User: The target is the bacterial transcriptional antiterminator Rof.

Target sequence: MVKEADGYQPIDCALHDELLARATLRRPVELSYLDEANEERTVRGRIVDVFARDRAEYLRLEGGLEVRLDKLTRLDGEKVR

Starting binder: SAREKYKEIKEIAEKSKKLRKILEKYPELFIKLLKEIRSKPEIEKEYEEIKQLQREEQLKSPEPSKISSIEFGQMILLKQFPEIAEEILKLQ

This is the structural model for those sequences.
Amino acid sequence: MVKEADGYQPIDCALHDELLARATLRRPVELSYLDEANEERTVRGRIVDVFARDRAEYLRLEGGLEVRLDKLTRLDGEKVR
Amino acid sequence: SAREKYKEIKEIAEKSKKLRKILEKYPELFIKLLKEIRSKPEIEKEYEEIKQLQREEQLKSPEPSKISSIEFGQMILLKQFPEIAEEILKLQ
């Protein structure tokens, strides 16, 4: 399987604002994302931070899970990709 | 210019713990102001430009920002609505 480039592709401003709004409200969200094996995972929790690290942007859930924002596939049941 | 406003907001956010505490008390204000700018194209464009500058700087930086993306977004919006900011500060 050919490895994709590791470069982060910034998500658009609208999605970024949506994540910030959910984090500000501090209510649980359901999100889906592609893991390291490109398999879709679904988790539920409150977003406690949205931040940049290592030339990428992430969210962090309660409990410590970090998801790179360009790997998100769904937010509260709606496709974001 | 959006770059000058970015620098100004960055200074205010670093110095104003009172304003940051107010924004934490009124999380729905951030959401309401985001909706409000959708009907105001020049303000929405300015908000997006300033936010894009912050995101680009954070993506280039090896150090974490002192100010969260949430706080900075709130600060941009509050600067765009100074009458609302003034009213909220009077309530304290």

Model: All structures and effects described here are a model's predictions, plausible but untested by experiment.

User: What happens with Tyr47Arg and Leu59Val in the binder?

Model: Tyr47 hydrogen-bonds to Rof's Asp17, and Leu59 nestles among Rof's Tyr8, Arg55, Ala56 and Glu57. Predicted affinity falls sharply. The variant has no reliable placement on the target, so its contacts are unknown. Either change could be responsible, and the starting design remains the template.

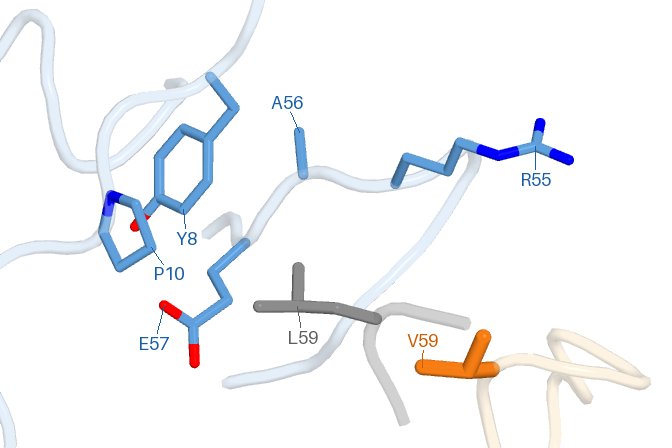
Leu59Val is overlaid on the template's pose near Rof's Tyr8, Arg55 and Glu57, with the old side chain gray, the new one orange and target residues blue. Only one of the repeated predictions is pictured each time, with dashes for its possible hydrogen bonds; the text counts only contacts that most of the models share.

User: What about Leu59Asp with Gln74Tyr?

Model: Leu59 fills the patch by Rof's Tyr8, while Gln74 grazes Rof's Thr24. The predicted effect is strongly negative, with no dependable pose. Aspartate would plausibly be uncomfortable in leucine's place, beside the target's acidic Glu57, though the tyrosine may also contribute.

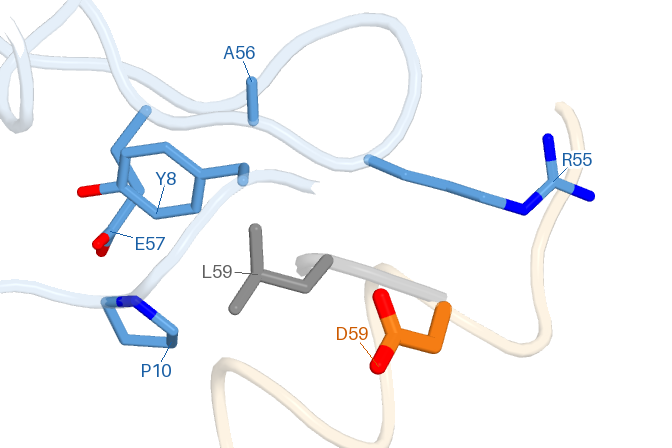
Leu59Asp is overlaid on the template's pose beside Rof's Tyr8, Ala56 and Glu57.

User: And Lys51Asn with Ile70Ala?

Model: Lys51 lies against Rof's Cys13, hydrogen-bonds to its His16 and forms a salt bridge with its Asp17. Ile70 rests on Rof's Leu20. Predicted affinity falls. Asn51 only brushes the target's Leu20, and Ala70 its Thr24, while binder Leu34 and Tyr47 lose hold of Asp17. The shorter side chains probably cannot span the same gaps.

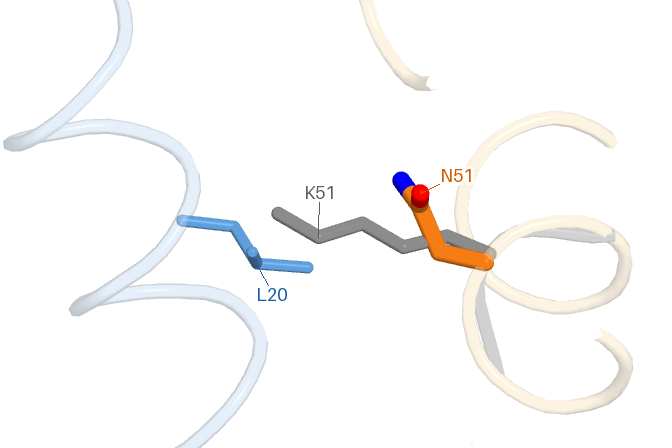
Lys51Asn appears near Rof's Leu20, with the template overlaid on the variant's pose.

User: How do Glu28Gln and Leu59Ala fare?

Model: Glu28 skims Rof's Leu25, and Leu59 reaches from Rof's Tyr8 to its Glu57. Predicted affinity drops steeply. Gln28 keeps the same faint contact, but Ala59 reaches only the target's Arg55. Lost hydrophobic packing at position 59 is the likelier cause.

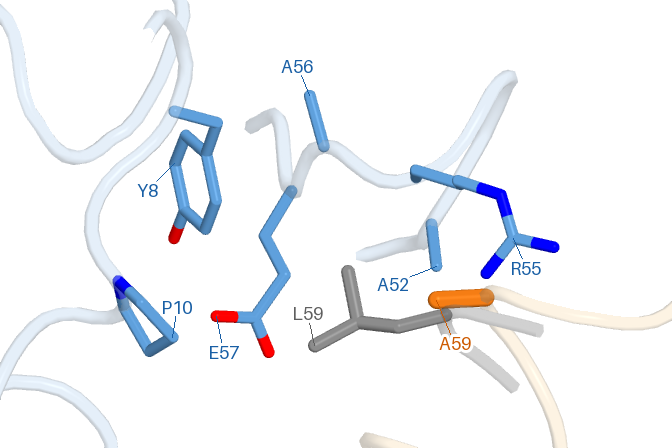
Leu59Ala is shown with Rof's Tyr8, Arg55, Ala56 and Glu57.

User: What do Tyr47Phe and Ser68Asp do?

Model: Tyr47 hydrogen-bonds to Rof's Asp17, whereas Ser68, in a loop, has no lasting target contact. The predicted effect is large and negative, and the binder's placement becomes uncertain. Phenylalanine lacks the hydroxyl needed for that bond, but the added charge at 68 could matter as much.

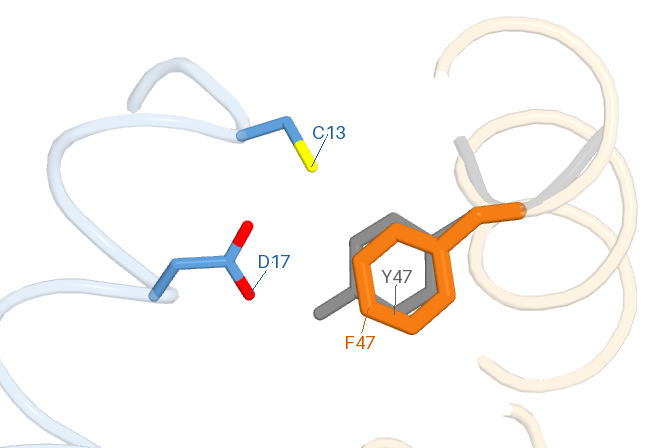
Tyr47Phe is overlaid on the template's pose by Rof's Cys13 and Asp17.

User: Suppose the changes are Phe30Tyr and Leu59Phe.

Model: Phe30 lies on Rof's Leu20 and Ala21, and Leu59 on the patch around Rof's Tyr8. Predicted affinity falls. Tyr30 now meets the target's Ala21 and Thr24, while Phe59 keeps most of its patch but loses Glu57. A flat ring may fit there less well than branched leucine. A new salt bridge from binder Arg38 to Rof's Asp17 apparently does not compensate.

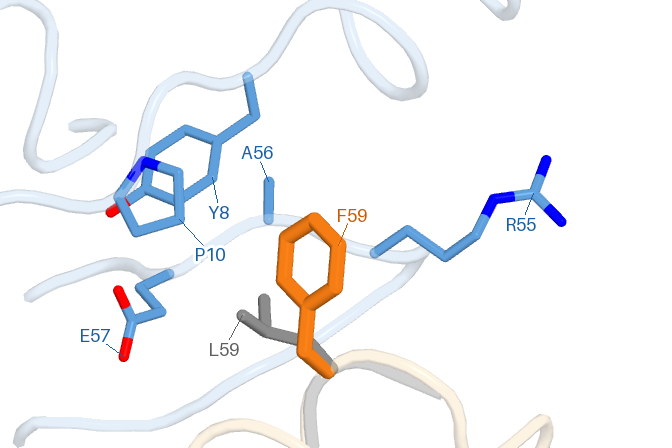
Leu59Phe is shown among Rof's Tyr8, Arg55, Ala56 and Glu57.

User: What about Glu28Asp with Ser68Asp?

Model: Glu28 lightly touches Rof's Leu25, and Ser68 has no regular partner. Predicted affinity falls a long way. Asp28 makes no stable contact, and Asp68 sits near the target's Asp49. Repulsion between these carboxylates is a reasonable explanation, and would also fit the earlier variant containing Ser68Asp.

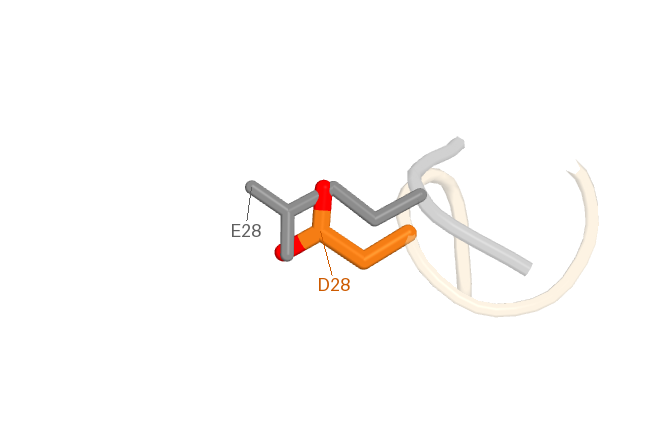
Glu28Asp is shown with the template overlaid on the variant's pose and no target residue close enough to draw.

User: And Glu28Arg with Phe30Leu?

Model: Both are in helix 3, where Glu28 grazes Rof's Leu25 and Phe30 covers its Leu20 and Ala21. The predicted effect is negative. Neither new residue holds a contact, the binder shifts, and its Pro27, Ile31 and Leu34 all lose packing. The ring at 30 may help seat this helix, although the charge reversal clouds that reading.

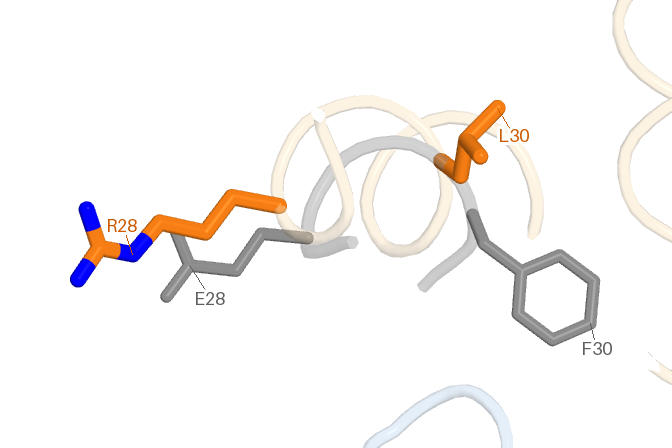
Phe30Leu and Glu28Arg are shown with the template overlaid on the variant's pose and no target residue within drawing range.

User: What comes of Glu24Met and Arg55Met?

Model: Glu24 has no consistent target contact. The binder's Arg55 hydrogen-bonds to the backbone of Rof's Ile11, leans on its His16 and forms a salt bridge with its Glu57. Predicted affinity falls sharply. Met55 touches the target's Pro10 and Glu57 without either polar bond, and Met24 just reaches its Arg26. Packing alone seems a poor substitute for arginine's charged tip.

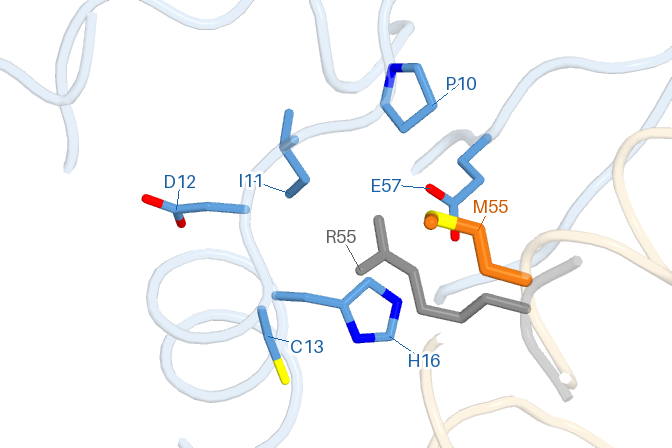
Arg55Met is shown with Rof's Pro10, Ile11, His16 and Glu57.

User: How about Pro27Trp and Leu59Tyr?

Model: Pro27 sits against Rof's Thr24, and Leu59 against Rof's Tyr8 and its surroundings. The predicted effect is strongly negative. No trustworthy pose emerges, so crowding by the larger rings is only a guess.

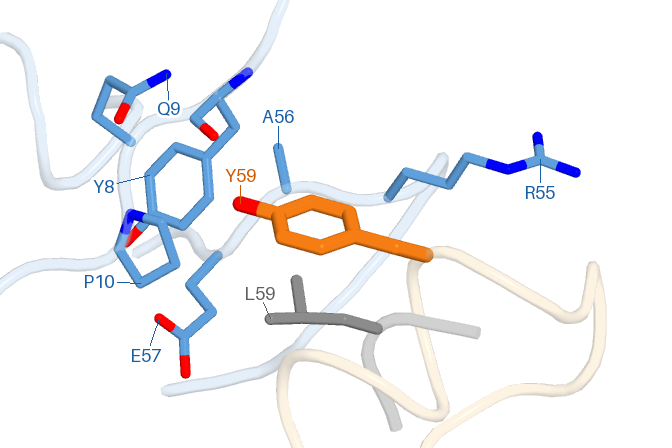
Leu59Tyr is overlaid on the template's pose near Rof's Tyr8, Arg55 and Glu57.

User: What about Ile37Val with Ser69Asp?

Model: Ile37 makes no lasting target contact, and Ser69, in helix 5, brushes Rof's His16, Leu20 and Val50. Predicted affinity rises, and this variant becomes the template. Asp69 hydrogen-bonds to His16 and presses against it and Val50, despite the target's like-charged Glu57 nearby. Val37 still has no partner, so the closer engagement at 69 probably explains the gain.

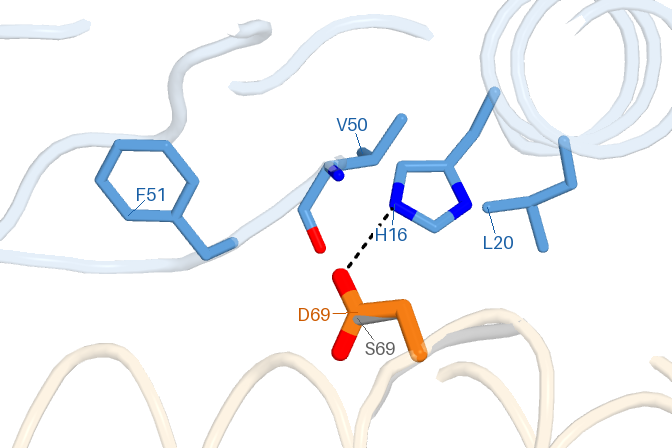
Ser69Asp is shown with Rof's His16, Leu20, Val50 and Phe51.

User: On that template, what do Arg55Gly and Asp69Tyr do?

Model: The binder's Arg55 links Rof's Ile11, His16 and Glu57, and Asp69 engages its His16 and Val50. Predicted affinity drops steeply, leaving no reliable pose. Glycine removes arginine's side-chain bonds and may loosen helix 4, but its effect cannot be separated from the tyrosine's.

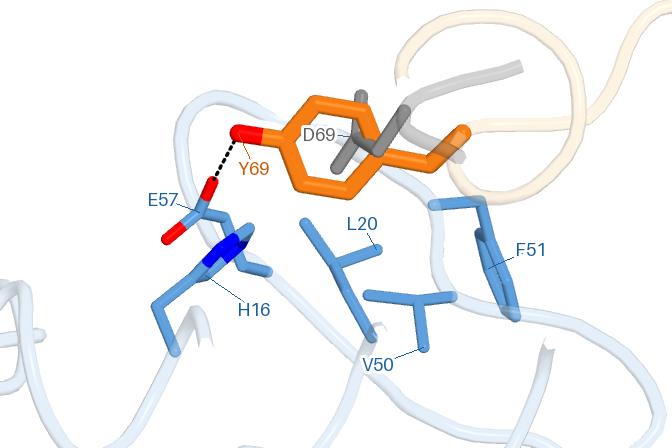
Asp69Tyr is shown beside Rof's His16, Val50 and Glu57.

User: And Lys51His with Leu59Trp?

Model: Lys51 bonds to Rof's His16 and Asp17, while Leu59 occupies the patch by its Tyr8. The predicted loss is large, and the new contacts cannot be read with confidence. Histidine, shorter and mostly neutral, probably cannot keep the salt bridge, and tryptophan may be too bulky.

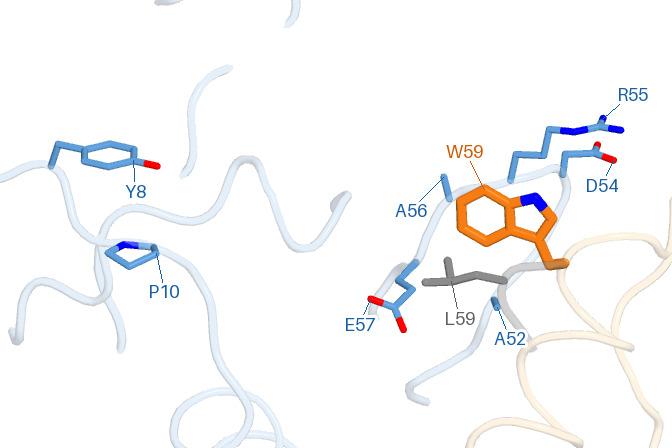
Leu59Trp is shown with Rof's Tyr8, Arg55, Ala56 and Glu57.

User: What happens with Phe30Tyr and Glu48Ala?

Model: In this template Phe30 touches Rof's Leu20 and Thr24, and Glu48 its Cys13. Predicted affinity is essentially unchanged, so the template stays. Tyr30 meets the target's Ala21, Thr24 and Leu25, and Ala48 still reaches Cys13. Binder Glu24 gains a salt bridge to Rof's Arg26, while binder Ile31 and Leu34 lose some packing, so the trades seem to cancel. This hints that Leu59Phe was the costly change when paired with Phe30Tyr earlier.

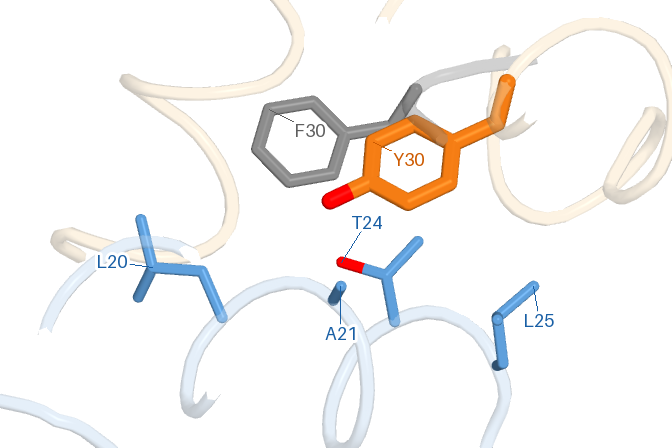
Phe30Tyr is shown against Rof's Leu20, Ala21, Thr24 and Leu25.

User: How do Gly73Phe and Ile76Leu fare?

Model: Both positions lie in helix 5, and neither old residue keeps contact with Rof. The predicted effect is positive, and both changes enter the template. Phe73 spreads over the target's Asp17, Leu20 and Ala21, while binder Phe30 gives up Leu20 and Gln74 gains a hydrogen bond to Rof's Thr24. Leu76 remains unengaged, so the likely benefit is the ring filling space that glycine left open.

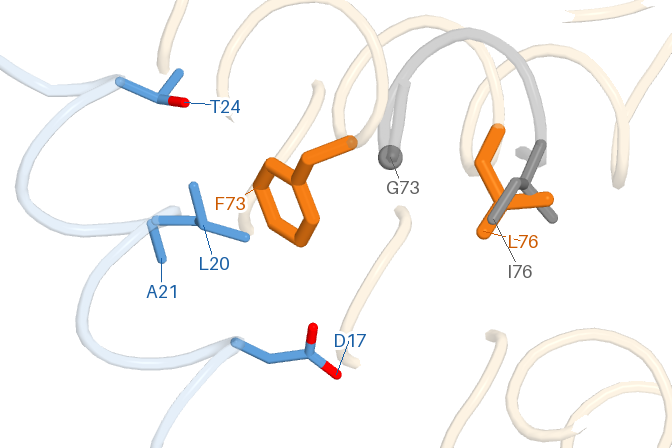
Gly73Phe and Ile76Leu are shown with Rof's Asp17, Leu20, Ala21 and Thr24.

User: What about Leu59Phe with Gln74Leu?

Model: Leu59 still sits by Rof's Tyr8, and Gln74 now hydrogen-bonds to its Thr24. Predicted affinity falls sharply, with no convincing placement of the binder. Leucine cannot make glutamine's side-chain bond, which may compound an awkward fit of the ring at 59.

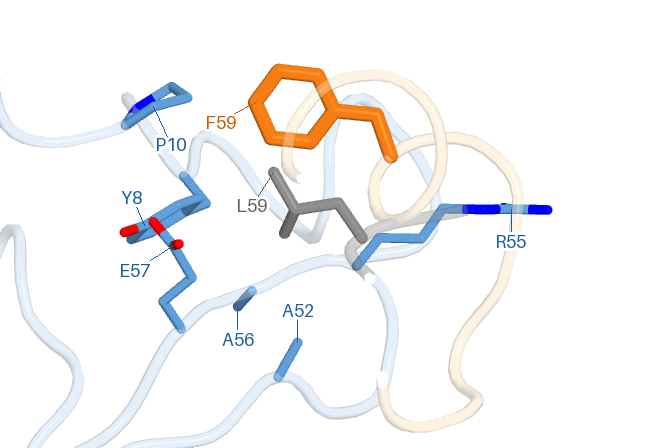
Leu59Phe is overlaid on the template's pose beside Rof's Tyr8, Arg55 and Glu57.

User: And Glu24Lys with Asp69Met?

Model: Glu24 grazes Rof's Arg26, and Asp69 by now rests only on its Val50. Predicted affinity rises, making this the template. Met69 lies against the target's Val50 and Phe51, Lys24 forms a backbone hydrogen bond with Arg26, and binder Lys51 regains packing against Rof's Asp17. A flexible nonpolar side chain plausibly suits that hydrophobic strand better than aspartate, though neither change is tested alone.

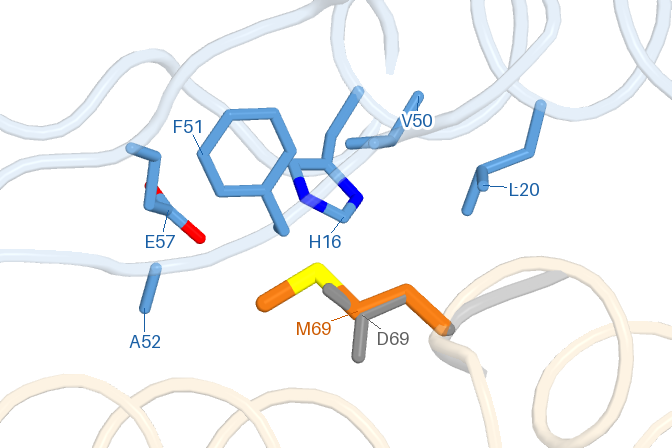
Asp69Met is shown near Rof's His16, Val50 and Phe51.

User: What do Arg55Tyr and Gln58Trp do?

Model: The binder's Arg55 holds Rof's Ile11 backbone, His16 and Glu57, while Gln58 skims its Ala52. The predicted effect is negative. Trp58 settles on Ala52, but Tyr55 merely leans on Glu57, and binder Lys51 loses packing against the target's Cys13 and His16. The added aromatic contact probably cannot repay the loss of arginine's polar bonds.

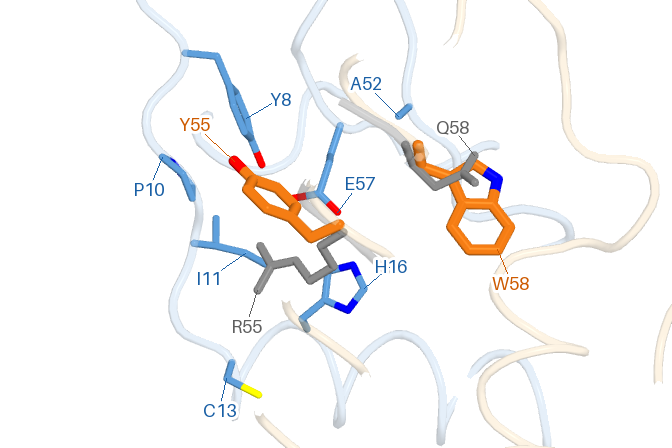
Arg55Tyr and Gln58Trp are shown with Rof's Ile11, His16, Ala52 and Glu57.

User: Which design comes out best overall?

Model: It is the template carrying Glu24Lys, Ile37Val, Ser69Met (by way of aspartate), Gly73Phe and Ile76Leu. Its predicted affinity is far above the starting design's, and its interface is modelled with confidence.

Final binder: SAREKYKEIKEIAEKSKKLRKILKKYPELFIKLLKEVRSKPEIEKEYEEIKQLQREEQLKSPEPSKISMIEFFQMLLLKQFPEIAEEILKLQ

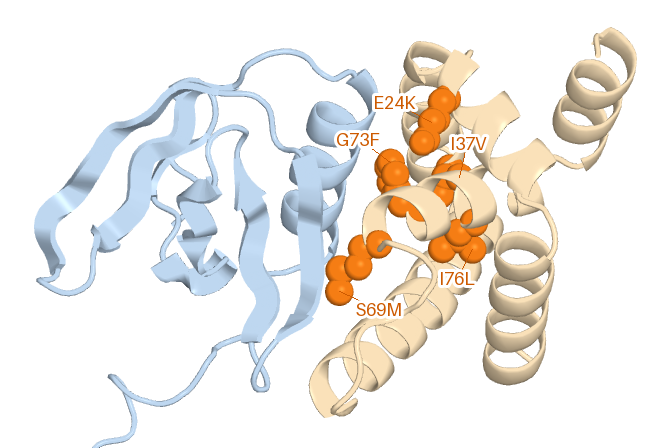
The whole final complex shows Rof in pale blue and the binder in pale orange, with side chains that differ from the start as orange spheres.

User: So what does Rof want from a binder?

Model: The predictions favor keeping the polar anchors of binder helix 4: Tyr47 for its hydroxyl bond to Rof's Asp17, Lys51 for a long, positive reach to Rof's His16 and Asp17, and Arg55 for Rof's Ile11 backbone and Glu57. They also favor leucine at 59. Every variant with a smaller, acidic or aromatic residue there loses predicted affinity, although each carries a second change.

Around those anchors, they favor nonpolar cover of the target helix from Leu20 to Leu25, supplied by binder Pro27, Ile31, Ile70 and an aromatic ring at 30. The modelled gains appear to come mainly from helix 5, with phenylalanine at 73 against that target helix, methionine at 69 on Rof's Val50 and Phe51, and Gln74 hydrogen-bonding to Rof's Thr24.

They disfavor shortening or neutralizing binder residues 51 and 55, reshaping Leu59, and placing aspartate at 68 beside Rof's Asp49.